# Side-chain changes in a minibinder against a DUF1416 domain-containing protein

The binder covered a patch of strands and adjoining loops on a DUF1416 domain-containing protein from Streptosporangiales. This surface combined aromatic and small nonpolar side chains, accessible backbone and an acidic loop. All structures here were generated by a model, and the binding effects were predicted from them rather than measured.

Target sequence: MIQGVVTGAGTAYARLLDHSGEFTGEVVVSEDGVFRFFAAPGDWTVRIIAGGGVTRDVQVEAKLGEVAQLAVAV

Starting minibinder, 77 residues: SESEEARIRRRKQMVLNIIMQKIVDDYKIEDEETIKKMDEIAEGEIGELVAKLIAKGELTEEKIEEVYEEIVEKLKQ

On the binder's first helix, Arg10 formed a salt bridge with target Asp18, Gln13 hydrogen-bonded to the backbone of target Phe38 and Ala40, and Asn17 also bonded to that phenylalanine's backbone. The second helix lay against target Met1, Arg36, Phe38, Leu64 and their neighbours. Each round made changes to the baseline, the best design so far. Residues belong to the binder unless marked as the target's.

Round 1. Gln13Tyr/Gln21Asn/Ala42Met was predicted to compromise binding severely. The variant could not be placed reliably on the target, so its contacts were unknown. Tyrosine lacks the amide with which glutamine can bond to backbone, a possible cause, although the three changes were not separated.

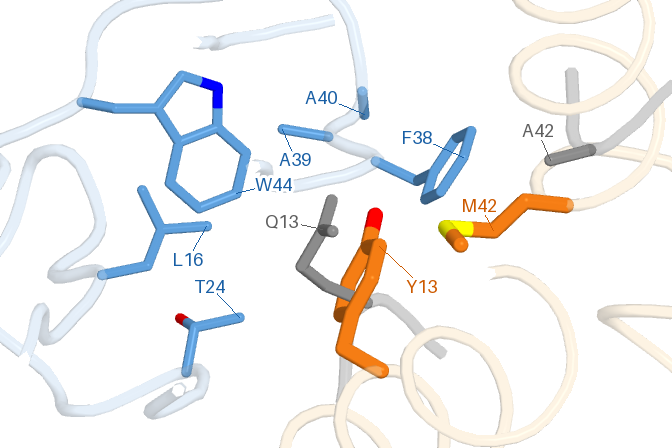
Gln13Tyr and Ala42Met near target Thr24, Phe38, Ala40 and Trp44, with old side chains gray, new ones orange and target residues blue. Each close-up shows one of several predicted models, with close polar atoms joined by dashes; the discussion ignores those that don't recur across predictions.

Round 2. For predicted binding, Arg10Asp/Asn17Gln/Glu43Tyr was beneficial, and it became the baseline. On the second helix, Tyr43 added hydrogen bonds to the backbone of target Phe38 and Ala40. The longer Gln17 kept its backbone bond and also rested against target Phe37 and Phe38. These gains presumably outweighed trading the salt bridge for a like charge beside target Asp18.

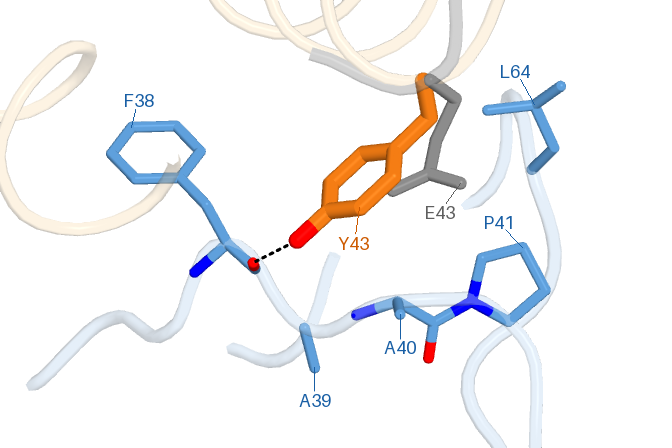
Glu43Tyr beside target Phe38, Ala39, Ala40, Pro41 and Leu64.

Round 3. With Gln13Tyr/Gln17Asn/Ala42Met, predicted binding went down sharply. No dependable complex emerged, leaving no new contacts to explain the drop. It shared Tyr13 and Met42 with round 1, which cast suspicion on those two.

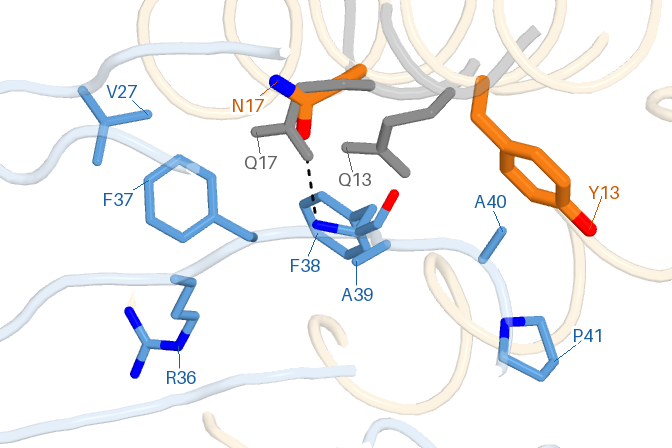
Gln13Tyr and Gln17Asn with target Val27 and Arg36 through Pro41.

Round 4. Once Met20Pro/Ile35Pro/Glu40Asp was made, modelled recognition of the target deteriorated greatly. Both prolines kept their predecessors' partners, and Asp40 bonded to the backbone of target Gly65. Proline cannot donate a helical hydrogen bond, so placing one in each helix probably strained the binder itself.

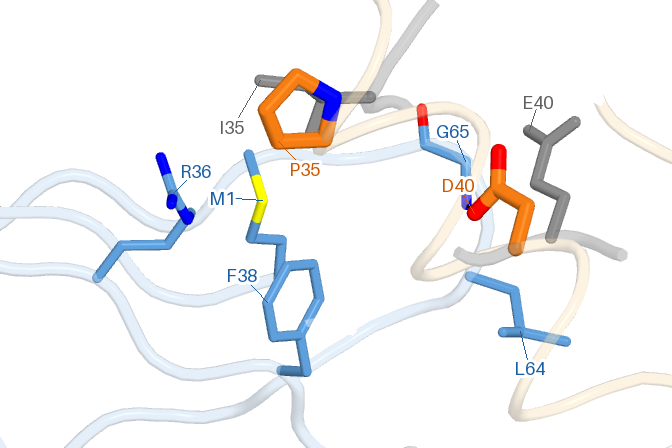
Ile35Pro and Glu40Asp near target Met1, Arg36, Phe38, Leu64 and Gly65.

Round 5. After the binder underwent Gln13Val/Glu32Lys/Tyr43Trp, its complex was expected to form far less readily. Val13 still touched target Trp44 but, having no polar side-chain group, lost the backbone bond to target Phe38. Trp43 packed much as tyrosine had, while bonding to target Ala39 instead of Phe38 and Ala40. Lys32 found no steady partner. The lost backbone bonds seemed the likeliest cost.

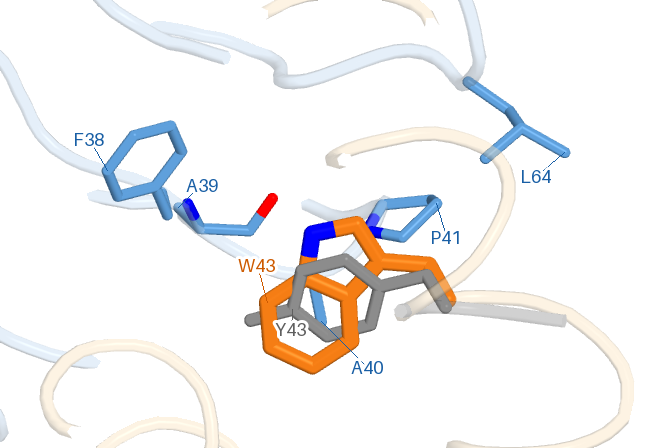
Tyr43Trp beside target Phe38 through Pro41 and Leu64.

Round 6. Had Gln13Tyr/Gln21Asn been adopted, the target would have been held much more weakly, by prediction. The bound arrangement was too uncertain to read. This was round 1 without Met42, on a newer baseline, so a large loss did not require the methionine.

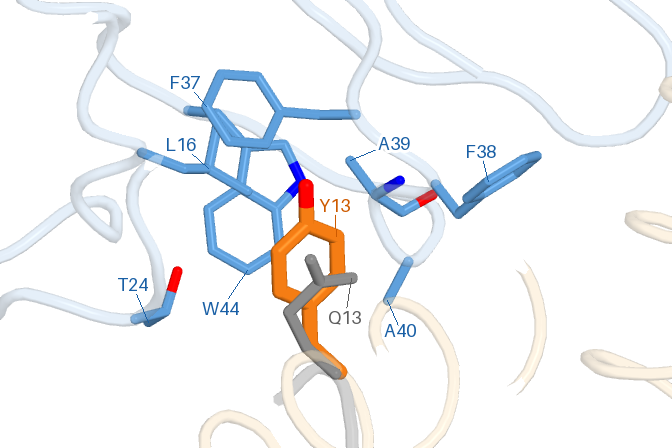
Gln13Tyr, with the variant laid onto the earlier design's pose, near target Leu16, Phe38 and Trp44.

Round 7. Gln13Tyr/Gln17Asn was expected to compromise binding badly. Tyr13 lay among target Leu16, Thr24, Phe38, Ala39 and Trp44 but lacked glutamine's backbone bond. The shorter Asn17 kept its own bond and lost touch with target Phe37. Extra packing at position 13 apparently could not make up for these losses.

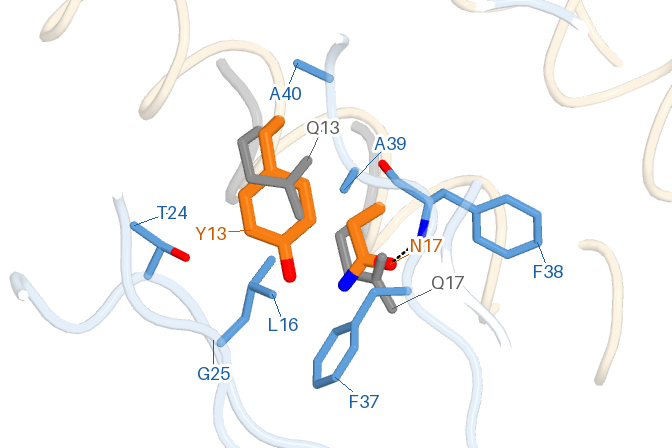
Gln13Tyr and Gln17Asn among target Leu16, Thr24, Phe37 and Phe38.

Round 8. For computed binding, Gln13Tyr/Glu32Lys was very harmful. The model gave no trustworthy placement. Since Glu32 had only grazed target Gln3 and Val67, the recurring loss of Gln13 was the more plausible cause.

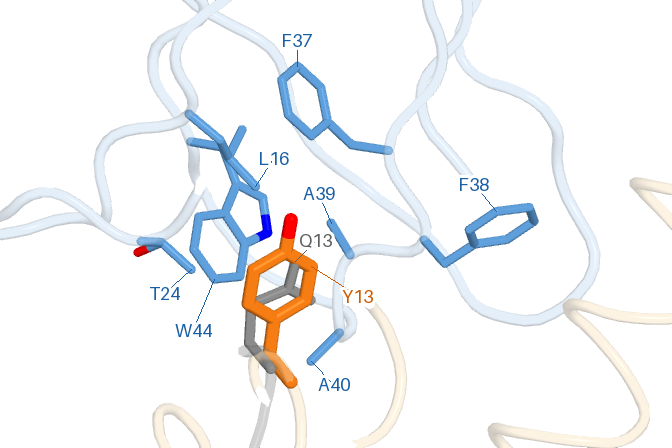
Gln13Tyr with target Leu16, Thr24, Phe38 and Trp44.

Round 9. With Gln17Met/Met20Gln/Asp39Thr, predicted binding fell steeply. Met17 spread over target Leu16, Thr24, Phe38 and Ala39 but gave up the backbone bond to target Phe38, and Thr39 only brushed the surface. Gln20 picked up a bond to that same backbone, which suggested that an amide one helical turn away was not enough to compensate.

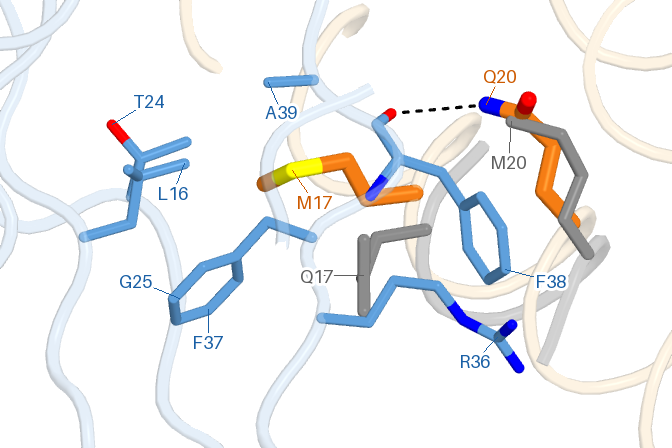
Gln17Met and Met20Gln near target Leu16, Thr24, Phe37 and Phe38.

Round 10. Once Arg9Phe/Glu32Arg/Ile35Val was made, modelled recognition continued about unaltered, and the changes were not kept. Phe9 retained contact with target Ala40 and added target Trp44, Arg32 scarcely reached target Gln3, and Val35 kept isoleucine's partners. The interface appeared to tolerate a set that left its backbone bonds alone.

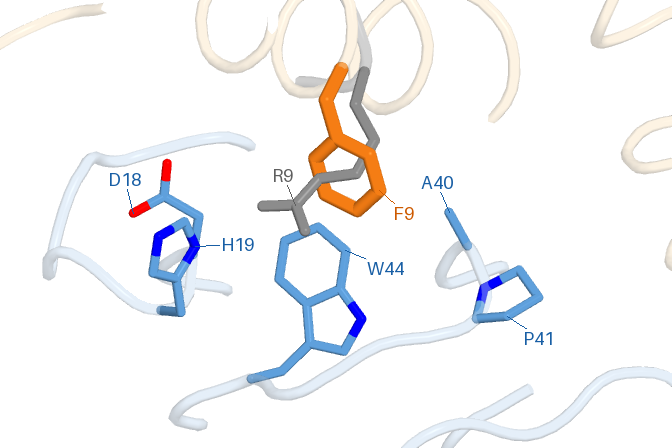
Arg9Phe beside target Asp18, His19, Ala40, Pro41 and Trp44.

Round 11. After Gln13Asn/Met20Ile/Glu32Asn/Glu40Gln, the complex was predicted to form much less readily. No reliable contacts were available to say why. Asparagine keeps the amide at position 13 but is one carbon shorter and may not have reached the target's backbone, though the other changes could have contributed.

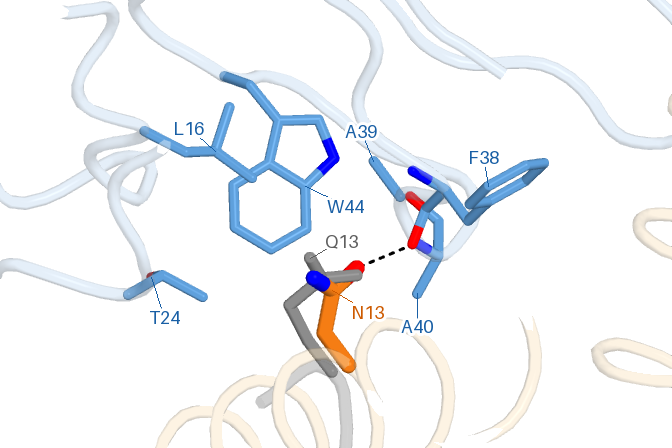
Gln13Asn near target Thr24, Phe38, Ala40 and Trp44.

Round 12. With Gln17Asn/Gln21Asn, the target was expected to be held far more weakly. Asn17 again kept its backbone bond but no longer leaned on target Phe37 or Phe38, while Asn21 settled against the latter. Tyr43 also lost its bond to target Ala40. As Gln13 was intact, this pointed to the value of glutamine's reach at position 17, without isolating it.

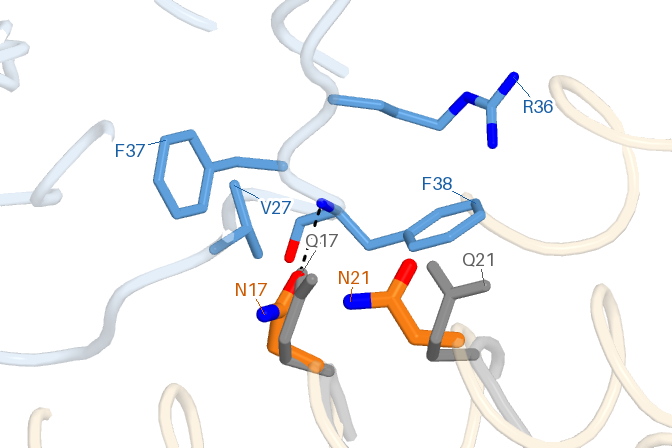
Gln17Asn and Gln21Asn beside target Val27, Arg36, Phe37 and Phe38.

Round 13. Asp10Arg/Met20Phe/Ile35Tyr/Tyr43Leu was predicted to improve binding and became the baseline. Restoring Arg10 removed the like charge near target Asp18, although no salt bridge appeared. Phe20 and Leu43 lay against target Phe38, now joined by Gln13 and Leu16, while Tyr35 touched target Met1 and Arg36. Charge relief and nonpolar cover around the ring plausibly outweighed losing the backbone bonds of Tyr43.

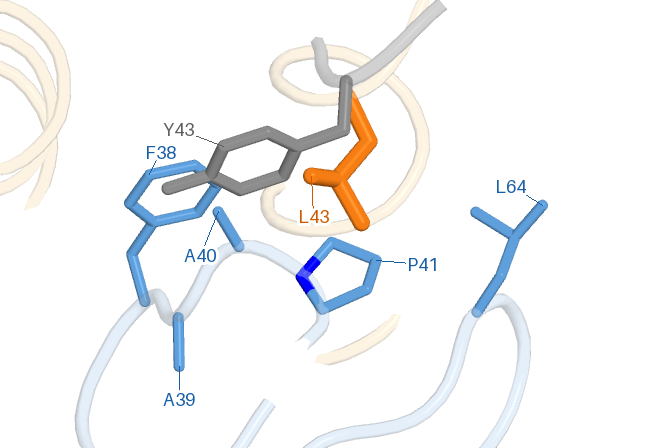
Tyr43Leu with target Phe38, Ala40, Pro41 and Leu64.

Round 14. For predicted binding, Gln13Tyr/Ala42Met was highly damaging. Again the binder found no convincing position. In this baseline Gln13 bonded to the backbone of target Phe38 and Ala40, and Ala42 touched that phenylalanine, so either lost bonds or crowding by methionine could have been responsible.

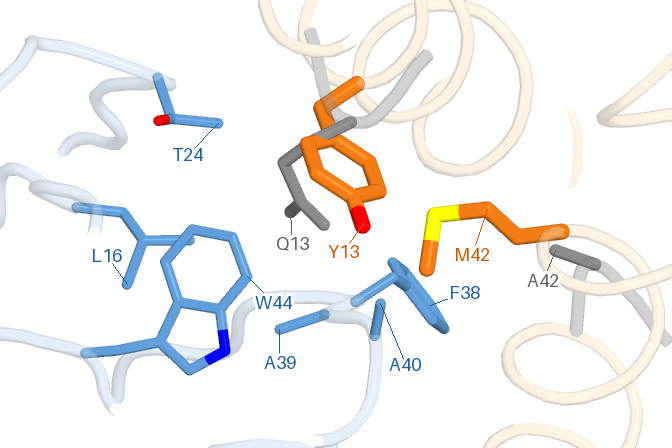
Gln13Tyr and Ala42Met near target Thr24, Phe38, Ala40 and Trp44.

Round 15. With Gln21Asn/Glu30Thr, predicted binding went up, and both changes were carried forward. Gln21 had hardly reached target Val27, whereas Asn21 bonded to the backbone of target Glu26. In the loop, Thr30 kept the bond from its own backbone to target Arg36. Arg10 regained its salt bridge, and Tyr35 gained a backbone bond to target Arg36 and contact with target Phe37. Asn21 had featured in three large losses, so its effect probably depended on its company.

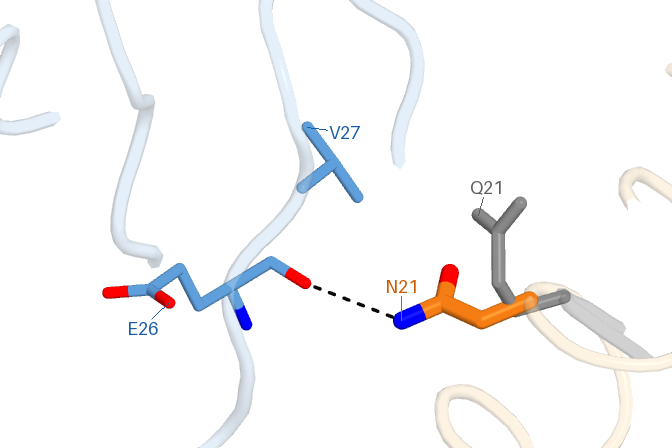
Gln21Asn beside target Glu26 and Val27.

Round 16. Once Leu16Tyr/Glu32Tyr/Leu43Ser was made, computed recognition deteriorated markedly. Both leucines had rested on target Phe38, and neither replacement did. Tyr32 exchanged a hydrogen bond to target Gln3 for contact with target Met1 and Val67, and Gln17 lost its backbone bond. Removing the leucines likely hurt, even though Tyr35 and Met38 moved against the phenylalanine.

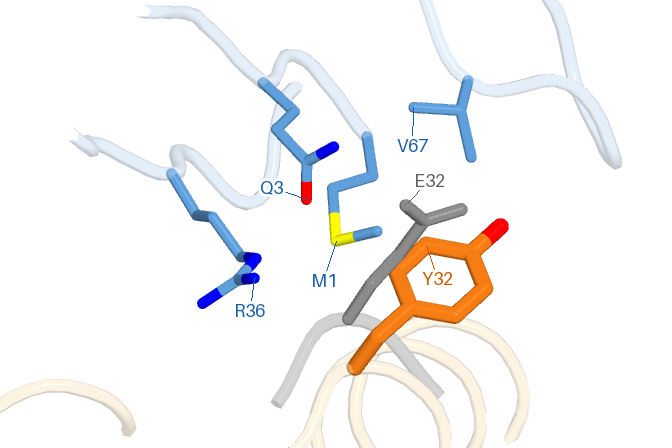
Glu32Tyr among target Met1, Gln3, Arg36 and Val67.

Round 17. After the binder underwent Arg10Glu/Phe20Leu/Asn21Arg/Leu43Gln, its complex was expected to form far less readily. Glu10 replaced the salt bridge with a negative charge near target Asp18 and Glu22. Arg21 lost the bond to target Glu26, and Gln43 left target Phe38, though Leu20 stayed on it. Repulsion was probably only part of the cost, since round 2 had advanced with an acid at position 10.

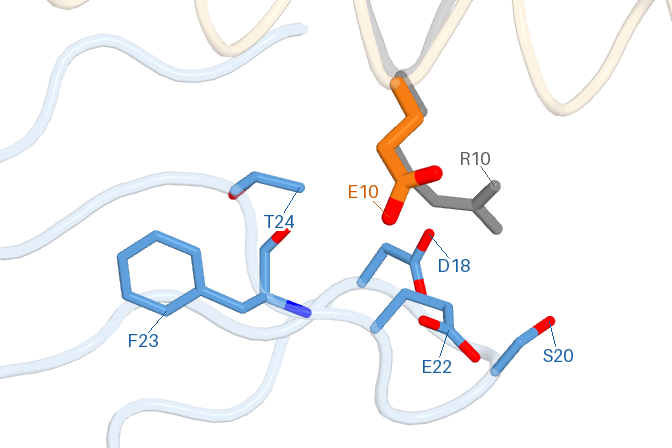
Arg10Glu near target Asp18, Ser20, Glu22, Phe23 and Thr24.

Round 18. Had Arg10Tyr/Gln13Lys/Gln17Met/Thr30Ser been adopted, the predicted hold on the target would have been much weaker. The binder shifted, and neither Lys13 nor Met17 made the glutamines' backbone bonds, despite broad packing by methionine. Tyr10 hydrogen-bonded to target Asp18 in place of the salt bridge, and Ser30 merely touched target Arg36. The two amides may have helped fix the helix's position.

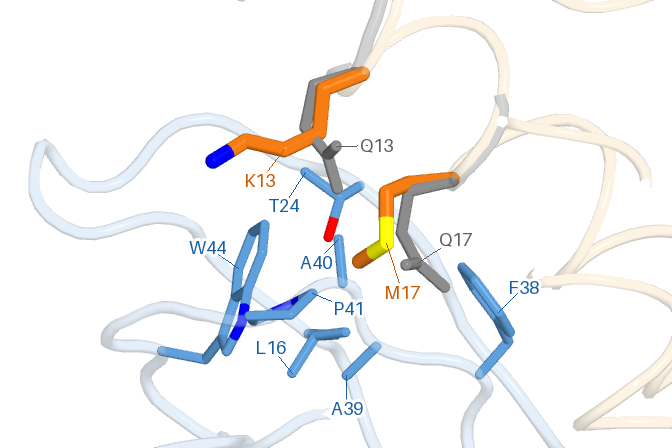
Gln17Met and Gln13Lys, with the old binder laid onto the new pose, near target Thr24, Phe38, Ala40 and Trp44.

Round 19. Gln13Ile/Asp39Phe/Leu43Trp was predicted to compromise binding heavily. Ile13 kept glutamine's packing partners without its backbone bonds, and Phe39 likewise kept its neighbours but lost the bond to target Met1. Trp43 covered more surface, yet Arg10, Asn21 and Thr30 all lost polar links. Nonpolar bulk seemed a poor substitute for these interactions.

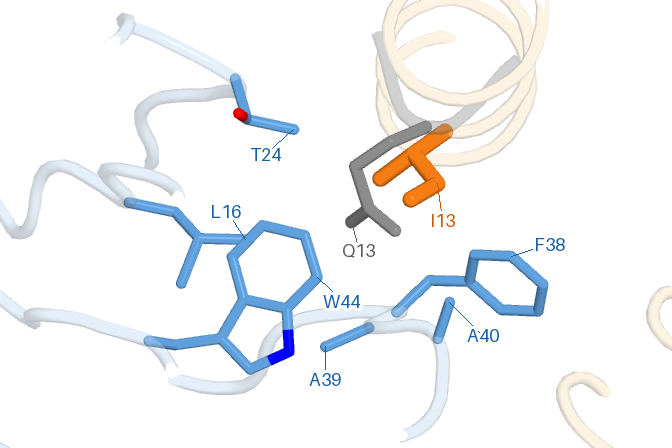
Gln13Ile with target Leu16, Thr24, Phe38, Ala40 and Trp44.

The best design came from round 15 and was predicted to bind far better than the start. It carried Asn17Gln/Met20Phe/Gln21Asn/Glu30Thr/Ile35Tyr/Glu43Leu, with position 10 returned to arginine.

Final sequence: SESEEARIRRRKQMVLQIIFNKIVDDYKITDEETYKKMDEIALGEIGELVAKLIAKGELTEEKIEEVYEEIVEKLKQ

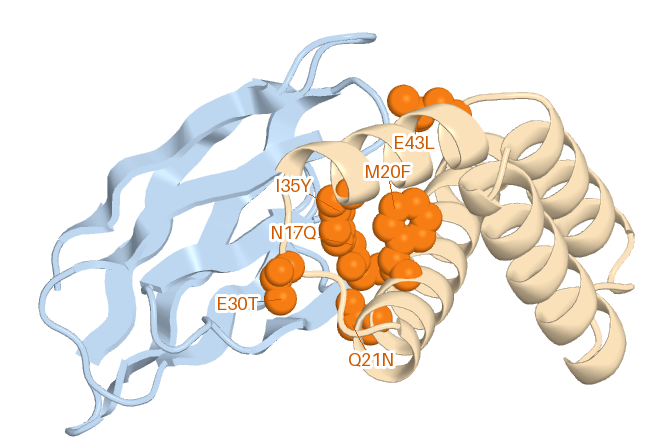
The final complex, with the target pale blue, the binder pale orange and side chains that differ from the start as orange spheres.

The predictions favored a binder that both bonded to the backbone of target Phe38 and surrounded its ring. Glutamines at positions 13 and 17 supplied bonds, probably through their combination of amide and reach. Every variant lacking Gln13 fared far worse, although it was never changed alone. Nonpolar Leu16, Phe20, Ala42 and Leu43 supplied the cover, and tyrosine at 43 also appeared in an improved design.

Around this centre, the favored design placed Arg10 by the target's acidic loop and used Asn21, Tyr35 and Asp39 to bond to further target backbone. Because changes came in groups, these individual roles remained inferences. The predictions argued against shortening either glutamine or trading its amide for bulk, putting proline in the helices, and replacing the leucines beside target Phe38 with more polar side chains.